Side-chain replacements in a minibinder against a SWIM-type domain-containing protein

Our target is a SWIM-type domain-containing protein from Coccinellidae.

Target sequence: MNETFSFVMPLAFECLREAVQYYRIHQKFTEDHLDSLFDFYGNIFEGAIELLENYKITQYQTEDGLSKVYKVGNKKEQYTVYENINFCYCPVFRYQVLELHNCLTCKHILAVTVADAMGIVIKEIVTPSQMVEFLNGQLNHIIE

Starting binder, 73 residues: QNYSYTKNASPEEKEKANKLIKEAVSELASAYRSRAERKRAEGSPGGTEESSLSHIAKNPRLLALYLEAAGLQ

Computed backbone of the complex, before any changes:
């Protein structure tokens, strides 16, 4: 295990969490937040911004609000991000985060985290049955 | 601020929300890119998909933040 990775990862996620909490209250990031996000995430955060510029992120949740998932990306290549879980099936996450330990996370997870804090996700209420099908990878049934 | 809407929202509600969403994202994009450009001009490459951990370990400010947090634990 890379010791730098195990120590830096908690700090980077705490920085992100604090920055988005600040955004929820103040509707902006400070210059210090932006500098830290650049230092930790760099062009990965730029990729997240590009996702937000080009696509809407849809949050699917049950009526009780206990289950939430997000869909990110275009119609041909969408990825599922779960609330509060640092995991994505995208190639960057699988290879650069999980296998090689070169990255802390992917642009999809950052985009969801930021979009949720900004209050810009598109919301869809689904039944528990629809949520199960969604988790089994049948996105088209959940959209309707 | 909450610009979110459901898929059942009226076309007018969606249009107003989409405009506000686009403005909020544009403001974030402008702010981040301005700071990133300044950081790059100062010689900081930022994290990348291939080398973010090596960069962070060599960055005196990030290392200082790490040591401070570790001392608090």

All the structures and outcomes here are predictions from a model, and none has been tested by experiment.

We begin with S30T, and its predicted consequence for complex formation is essentially nil. Position 30 lies in the binder's first helix, where neither serine nor threonine keeps a steady contact with the target. The template, meaning the best design so far, remains the starting binder.

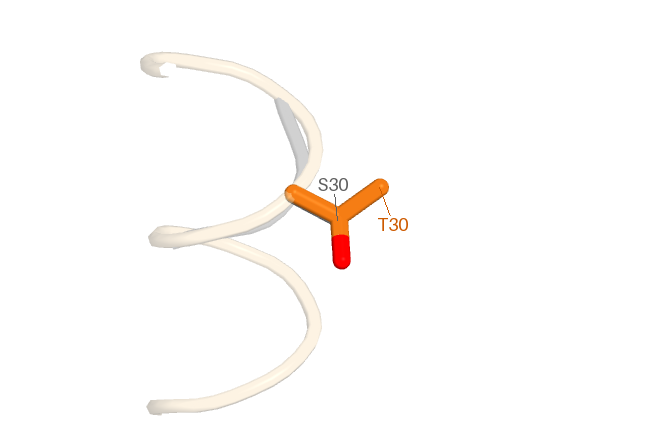
S30T, with the old side chain gray and the new one orange; target residues, blue in these close-ups, are too distant to be drawn here. In every panel, a dashed line is a polar contact in that particular model; the description keeps to bonds found in a majority of the models.

With S4E, modelled binding moves neither up nor down. Ser4, in the binder's opening loop, hydrogen-bonds to the backbone of the target's Gly119 and Val121. Glutamate gives up these side-chain bonds, keeps the backbone-to-backbone bond with Gly119, and forms a salt bridge with the target's Lys123. The exchange seems to be an even one, and serine stays.

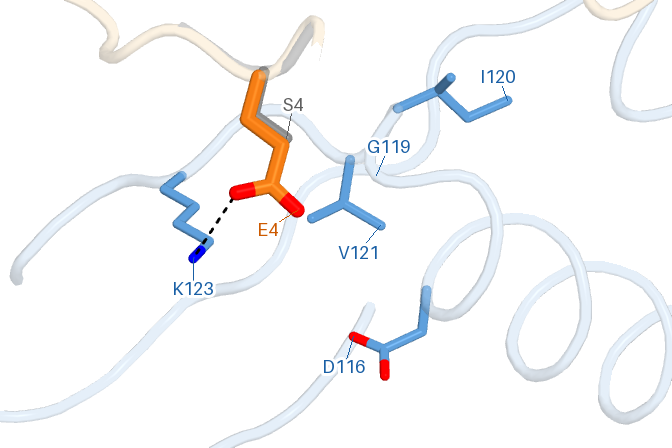
S4E beside the target's Gly119, Val121 and Lys123.

Introduced into the binder's third helix, L65K improves predicted binding. Leu65 has no lasting contact with the target, whereas lysine pairs its positive charge with the target's Asp39. Other contacts rearrange too. The binder's Tyr66 leaves the target's Phe7 for Ser36 and Asp39, its Leu62 leaves the target's Asp39 and Phe40, and its Ser52 meets the target's Cys103. A cation plausibly suits this acidic patch, though the rearrangement may share the credit. L65K becomes the template.

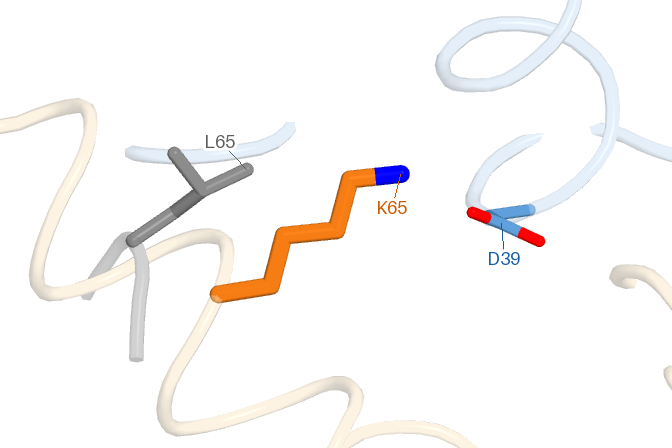
L65K and the target's Asp39, with the old binder laid onto the new pose.

The S4Y replacement leaves predicted affinity about where it is. Tyrosine rests against the target's Gly119 and preserves the backbone bond to it, but loses serine's side-chain hydrogen bonds and its contact with the target's Lys123. With serine, glutamate and tyrosine all comparable, the backbone probably matters most here. We keep serine.

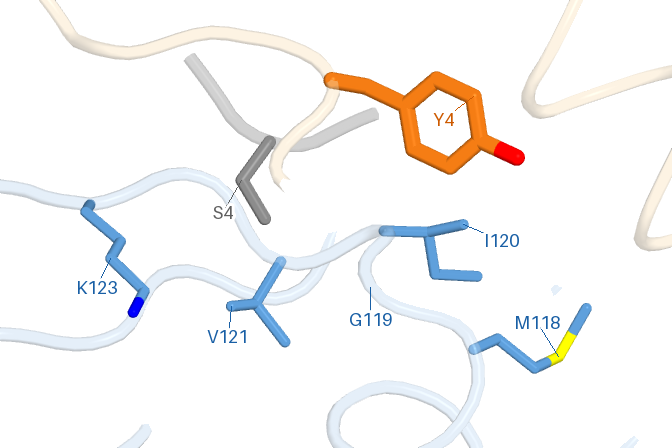
S4Y with the target's Met118 to Val121 and Lys123.

Against the template, S54N ties on computed affinity. Neither polar side chain at this position in the second helix engages the target consistently, so there is little to gain or lose. The template stands.

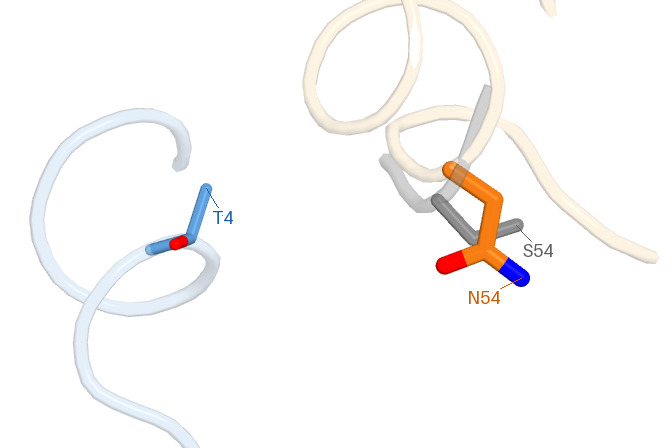
S54N near the target's Thr4.

Next comes T48N, whose predicted effect on complex formation is negligible. Thr48, in the loop before the second helix, packs against the target's Asn43. Asparagine only grazes that residue and the target's Tyr41, Ile44 and Cys103. Notice that the binder's Lys65 also loses its salt bridge to the target's Asp39, at no evident cost. Threonine stays.

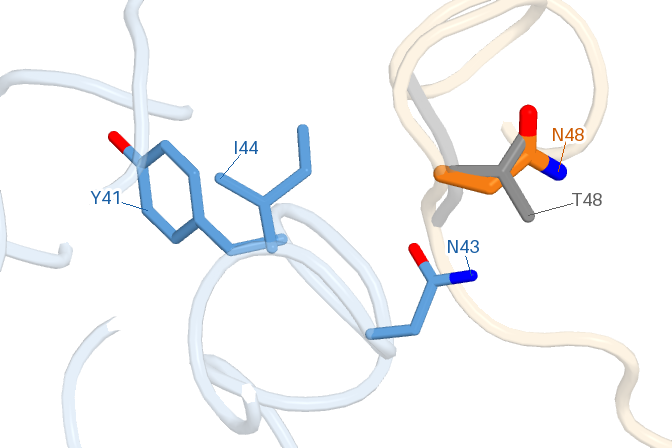
T48N among the target's Tyr41, Asn43 and Ile44.

After G47S, the model has binding moving downward. The backbone of Gly47, in the same binder loop, hydrogen-bonds with the backbone of the target's Phe38, Asp39 and Asn43. Serine retains the Asn43 bond but loses the others, instead bonding to the backbone of the target's Asp39 and Phe40 and touching Tyr41.

The salt bridge from the binder's Lys65 goes too, but the previous step tolerated that. More likely, this loop needs glycine's small size and conformational freedom to lie close against the target. We keep glycine.

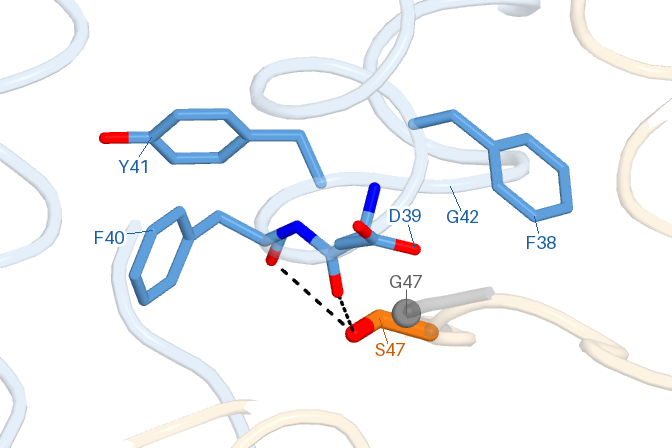
G47S against the target's Phe38, Asp39, Phe40, Tyr41 and Gly42.

Placed in the first helix, A24I has no appreciable effect on predicted binding. Alanine just brushes the target's Met118, while isoleucine packs against both Met118 and Ile120. The hydrophobic match looks sensible, and the contacts do not explain why it earns nothing. The template is unchanged.

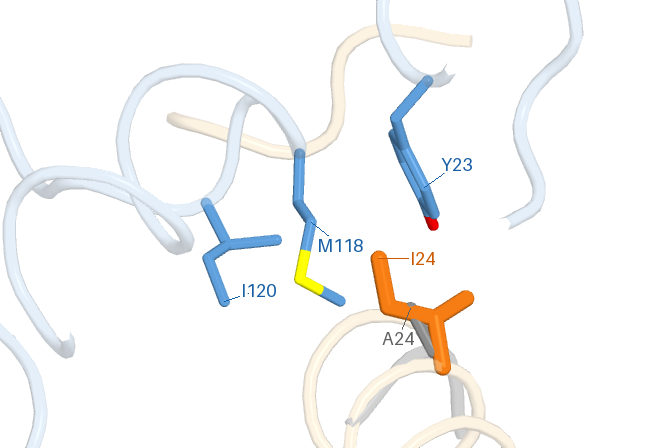
A24I with the target's Tyr23, Met118 and Ile120.

The N2M replacement spares the computed affinity without adding to it. Asn2, near the binder's amino terminus, makes only a glancing contact with the target's Gly119, and methionine finds no regular partner. Little seems to depend on this side chain, and asparagine remains.

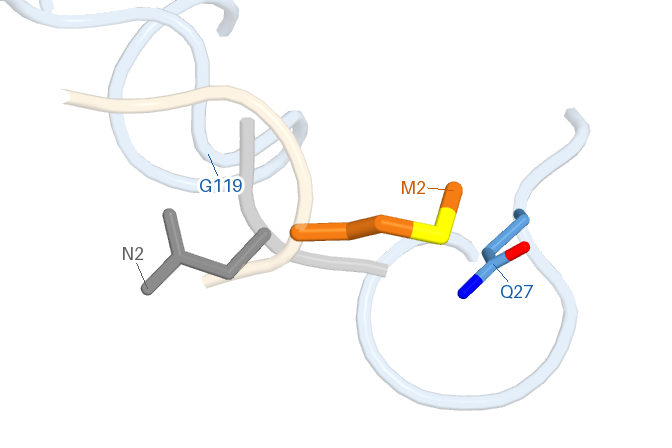
N2M near the target's Gln27 and Gly119.

Set against the template, Y32E loses on predicted affinity. Tyr32, in the first helix, lies among the target's Leu34, Leu37, Phe38, Phe45, Glu46 and Ile49, and hydrogen-bonds to the backbone of Gly42. Glutamate holds on only to Phe45, Glu46 and Ile49, and brings its negative charge close to that of Glu46.

The pose shifts as well. The binder's Arg33 loses its salt bridges to the target's Glu46 and Glu53, while its Arg35 picks up Glu46. Lost packing and charge repulsion probably both contribute, and this step cannot separate them. Tyrosine stays.

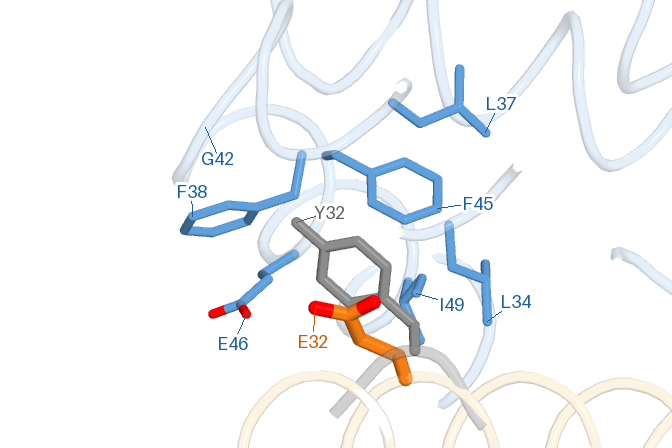
Y32E among the target's Leu34, Leu37, Phe38, Gly42, Phe45, Glu46 and Ile49.

For Q1T, the modelled result is no real difference in complex formation. The binder's first residue touches the target's Gln27 either way, although threonine lacks the backbone hydrogen bond seen with glutamine. Farther off, the binder's Leu53 gains contact with the target's Asn102. We keep the template.

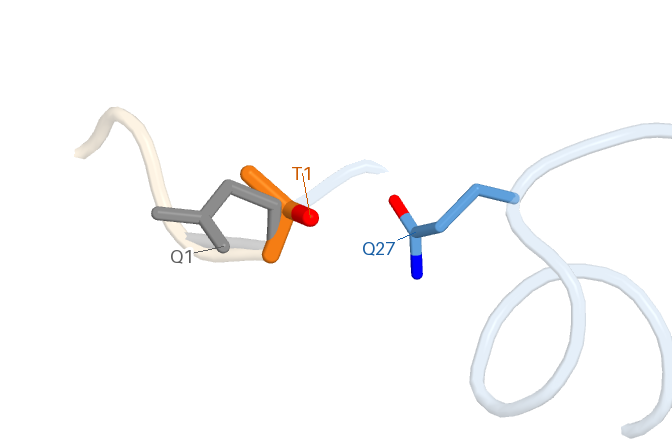
Q1T beside the target's Gln27.

With E49L, predicted binding moves upward. Glu49, at the start of the second helix, sits against the target's Ile44 and Val92, nonpolar partners that cannot compensate its charge. Leucine packs somewhere else, against the target's Thr4 and Val8.

The neighbours adjust. The binder's Arg40 now hydrogen-bonds to the target's Asn43, and its Ser51 to the backbone of the target's Asp39. The binder's Gly47 and Thr48 let go of Asn43, and its Ser52 loses a backbone bond to the target's Asn102. The likely benefit is a nonpolar side chain on a largely nonpolar surface, together with a reseated helix. The template now carries L65K/E49L.

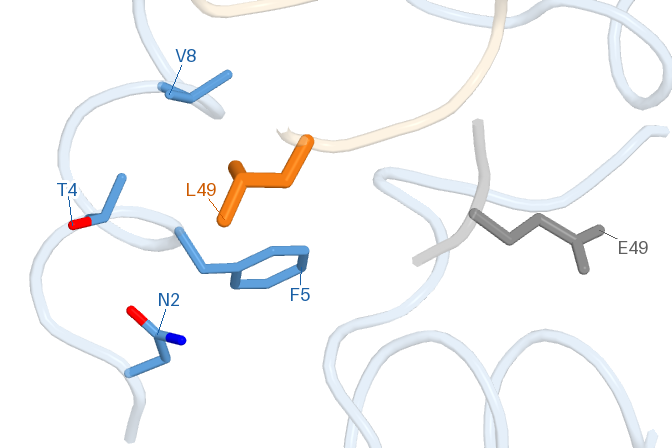
E49L with the target's Asn2, Thr4, Phe5 and Val8, the old binder laid onto the new pose.

Introducing T6V does not noticeably affect modelled binding. Threonine and valine are similar in shape, and in the opening loop each only skims the target's Lys123. The binder's Lys7 gains a backbone hydrogen bond with that lysine, to no clear advantage. Threonine remains.

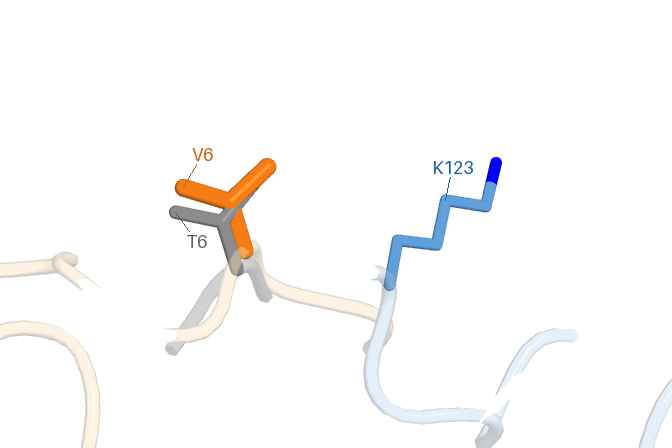
T6V beside the target's Lys123.

The L28M replacement preserves predicted affinity at about the template's level. From the first helix, both side chains pack against the target's Phe29, Ile49 and Met118, so this hydrophobic patch appears to accept either shape. The binder's Ala29 and His55 gain contacts with the target's Ile49 and Asp35, respectively, while its Tyr32 loses touch with the target's Glu46. We keep leucine.

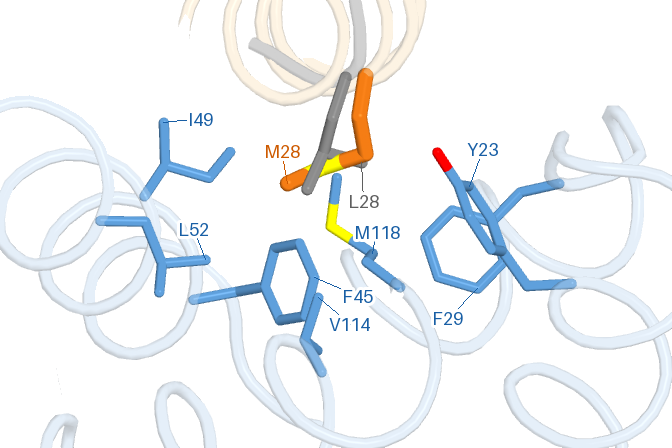
L28M among the target's Phe29, Phe45, Ile49, Leu52 and Met118.

Compared with the template, A31V ties on expected affinity. Valine turns alanine's faint contact with the target's Leu34 into proper packing. As at position 24, extra hydrophobic bulk fits on the first helix without a clear reward, and alanine stays.

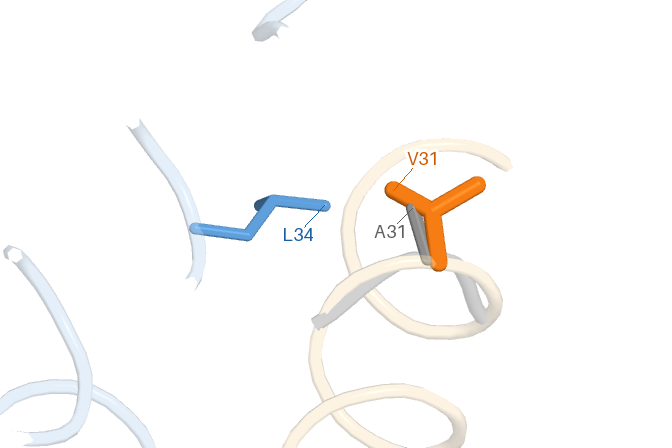
A31V beside the target's Leu34.

For I21V, the predicted consequence for complex formation is little or none. The smaller valine still reaches from the first helix to the target's Ile120, which may be all this position requires. The binder's Ser4 loses its packing against the target's Lys123 without apparent penalty. The template stands.

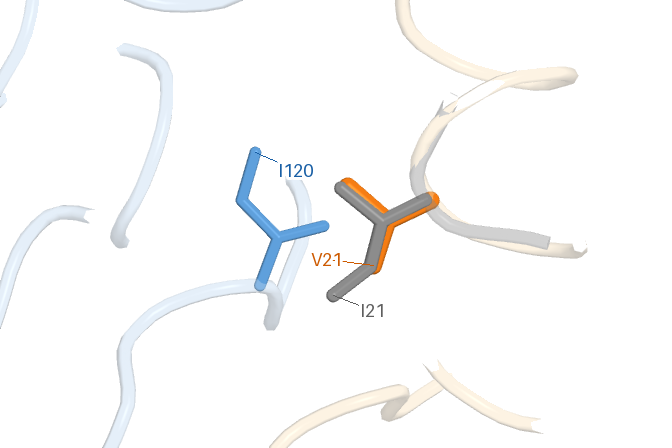
I21V beside the target's Ile120.

The best design overall is therefore L65K/E49L, which is predicted to bind far better than the starting binder.

Final sequence: QNYSYTKNASPEEKEKANKLIKEAVSELASAYRSRAERKRAEGSPGGTLESSLSHIAKNPRLLAKYLEAAGLQ

Its interface is modelled with confidence. Notice that the binder's Lys65 now pairs with the target's Glu14 and packs against Leu11, so its benefit need not depend on the earlier bridge to Asp39.

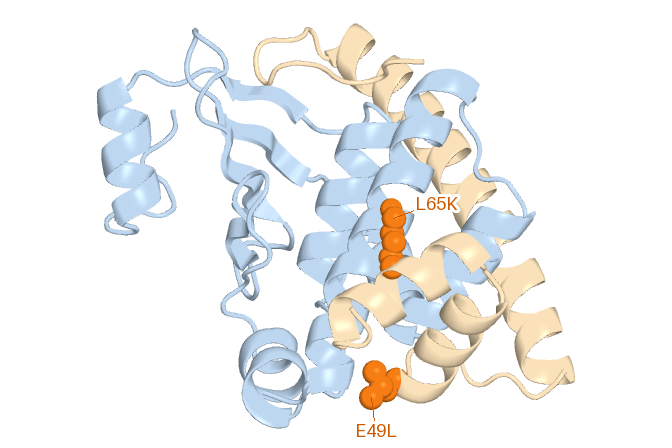
The final complex, with the target pale blue, the binder pale orange and the side chains that differ from the start as orange spheres.

So what does this target want? The predictions favor an aromatic residue at binder position 32, set into the hydrophobic patch around the target's Phe38 and Phe45, and glycine at 47 for close backbone bonding. They favor leucine at 49, facing the target's Thr4 and Val8, and lysine at 65, within reach of an acidic partner. Modest nonpolar side chains serve at 21 and 28, while the opening loop appears to hold the target's Gly119 to Lys123 largely through backbone bonds.

Other binder contacts are never varied, so their importance is inferred. Arg33, Arg35 and Lys39 meet the target's acidic residues, and Leu53, Ile56 and Tyr66 help cover the target's Phe7, Val8 and Leu11.

The predictions argue against glutamate at binder positions 32 and 49, and against even as small a side chain as serine at 47. Extra bulk at 24 or 31, and conservative replacements away from the interface, offer no predicted gain.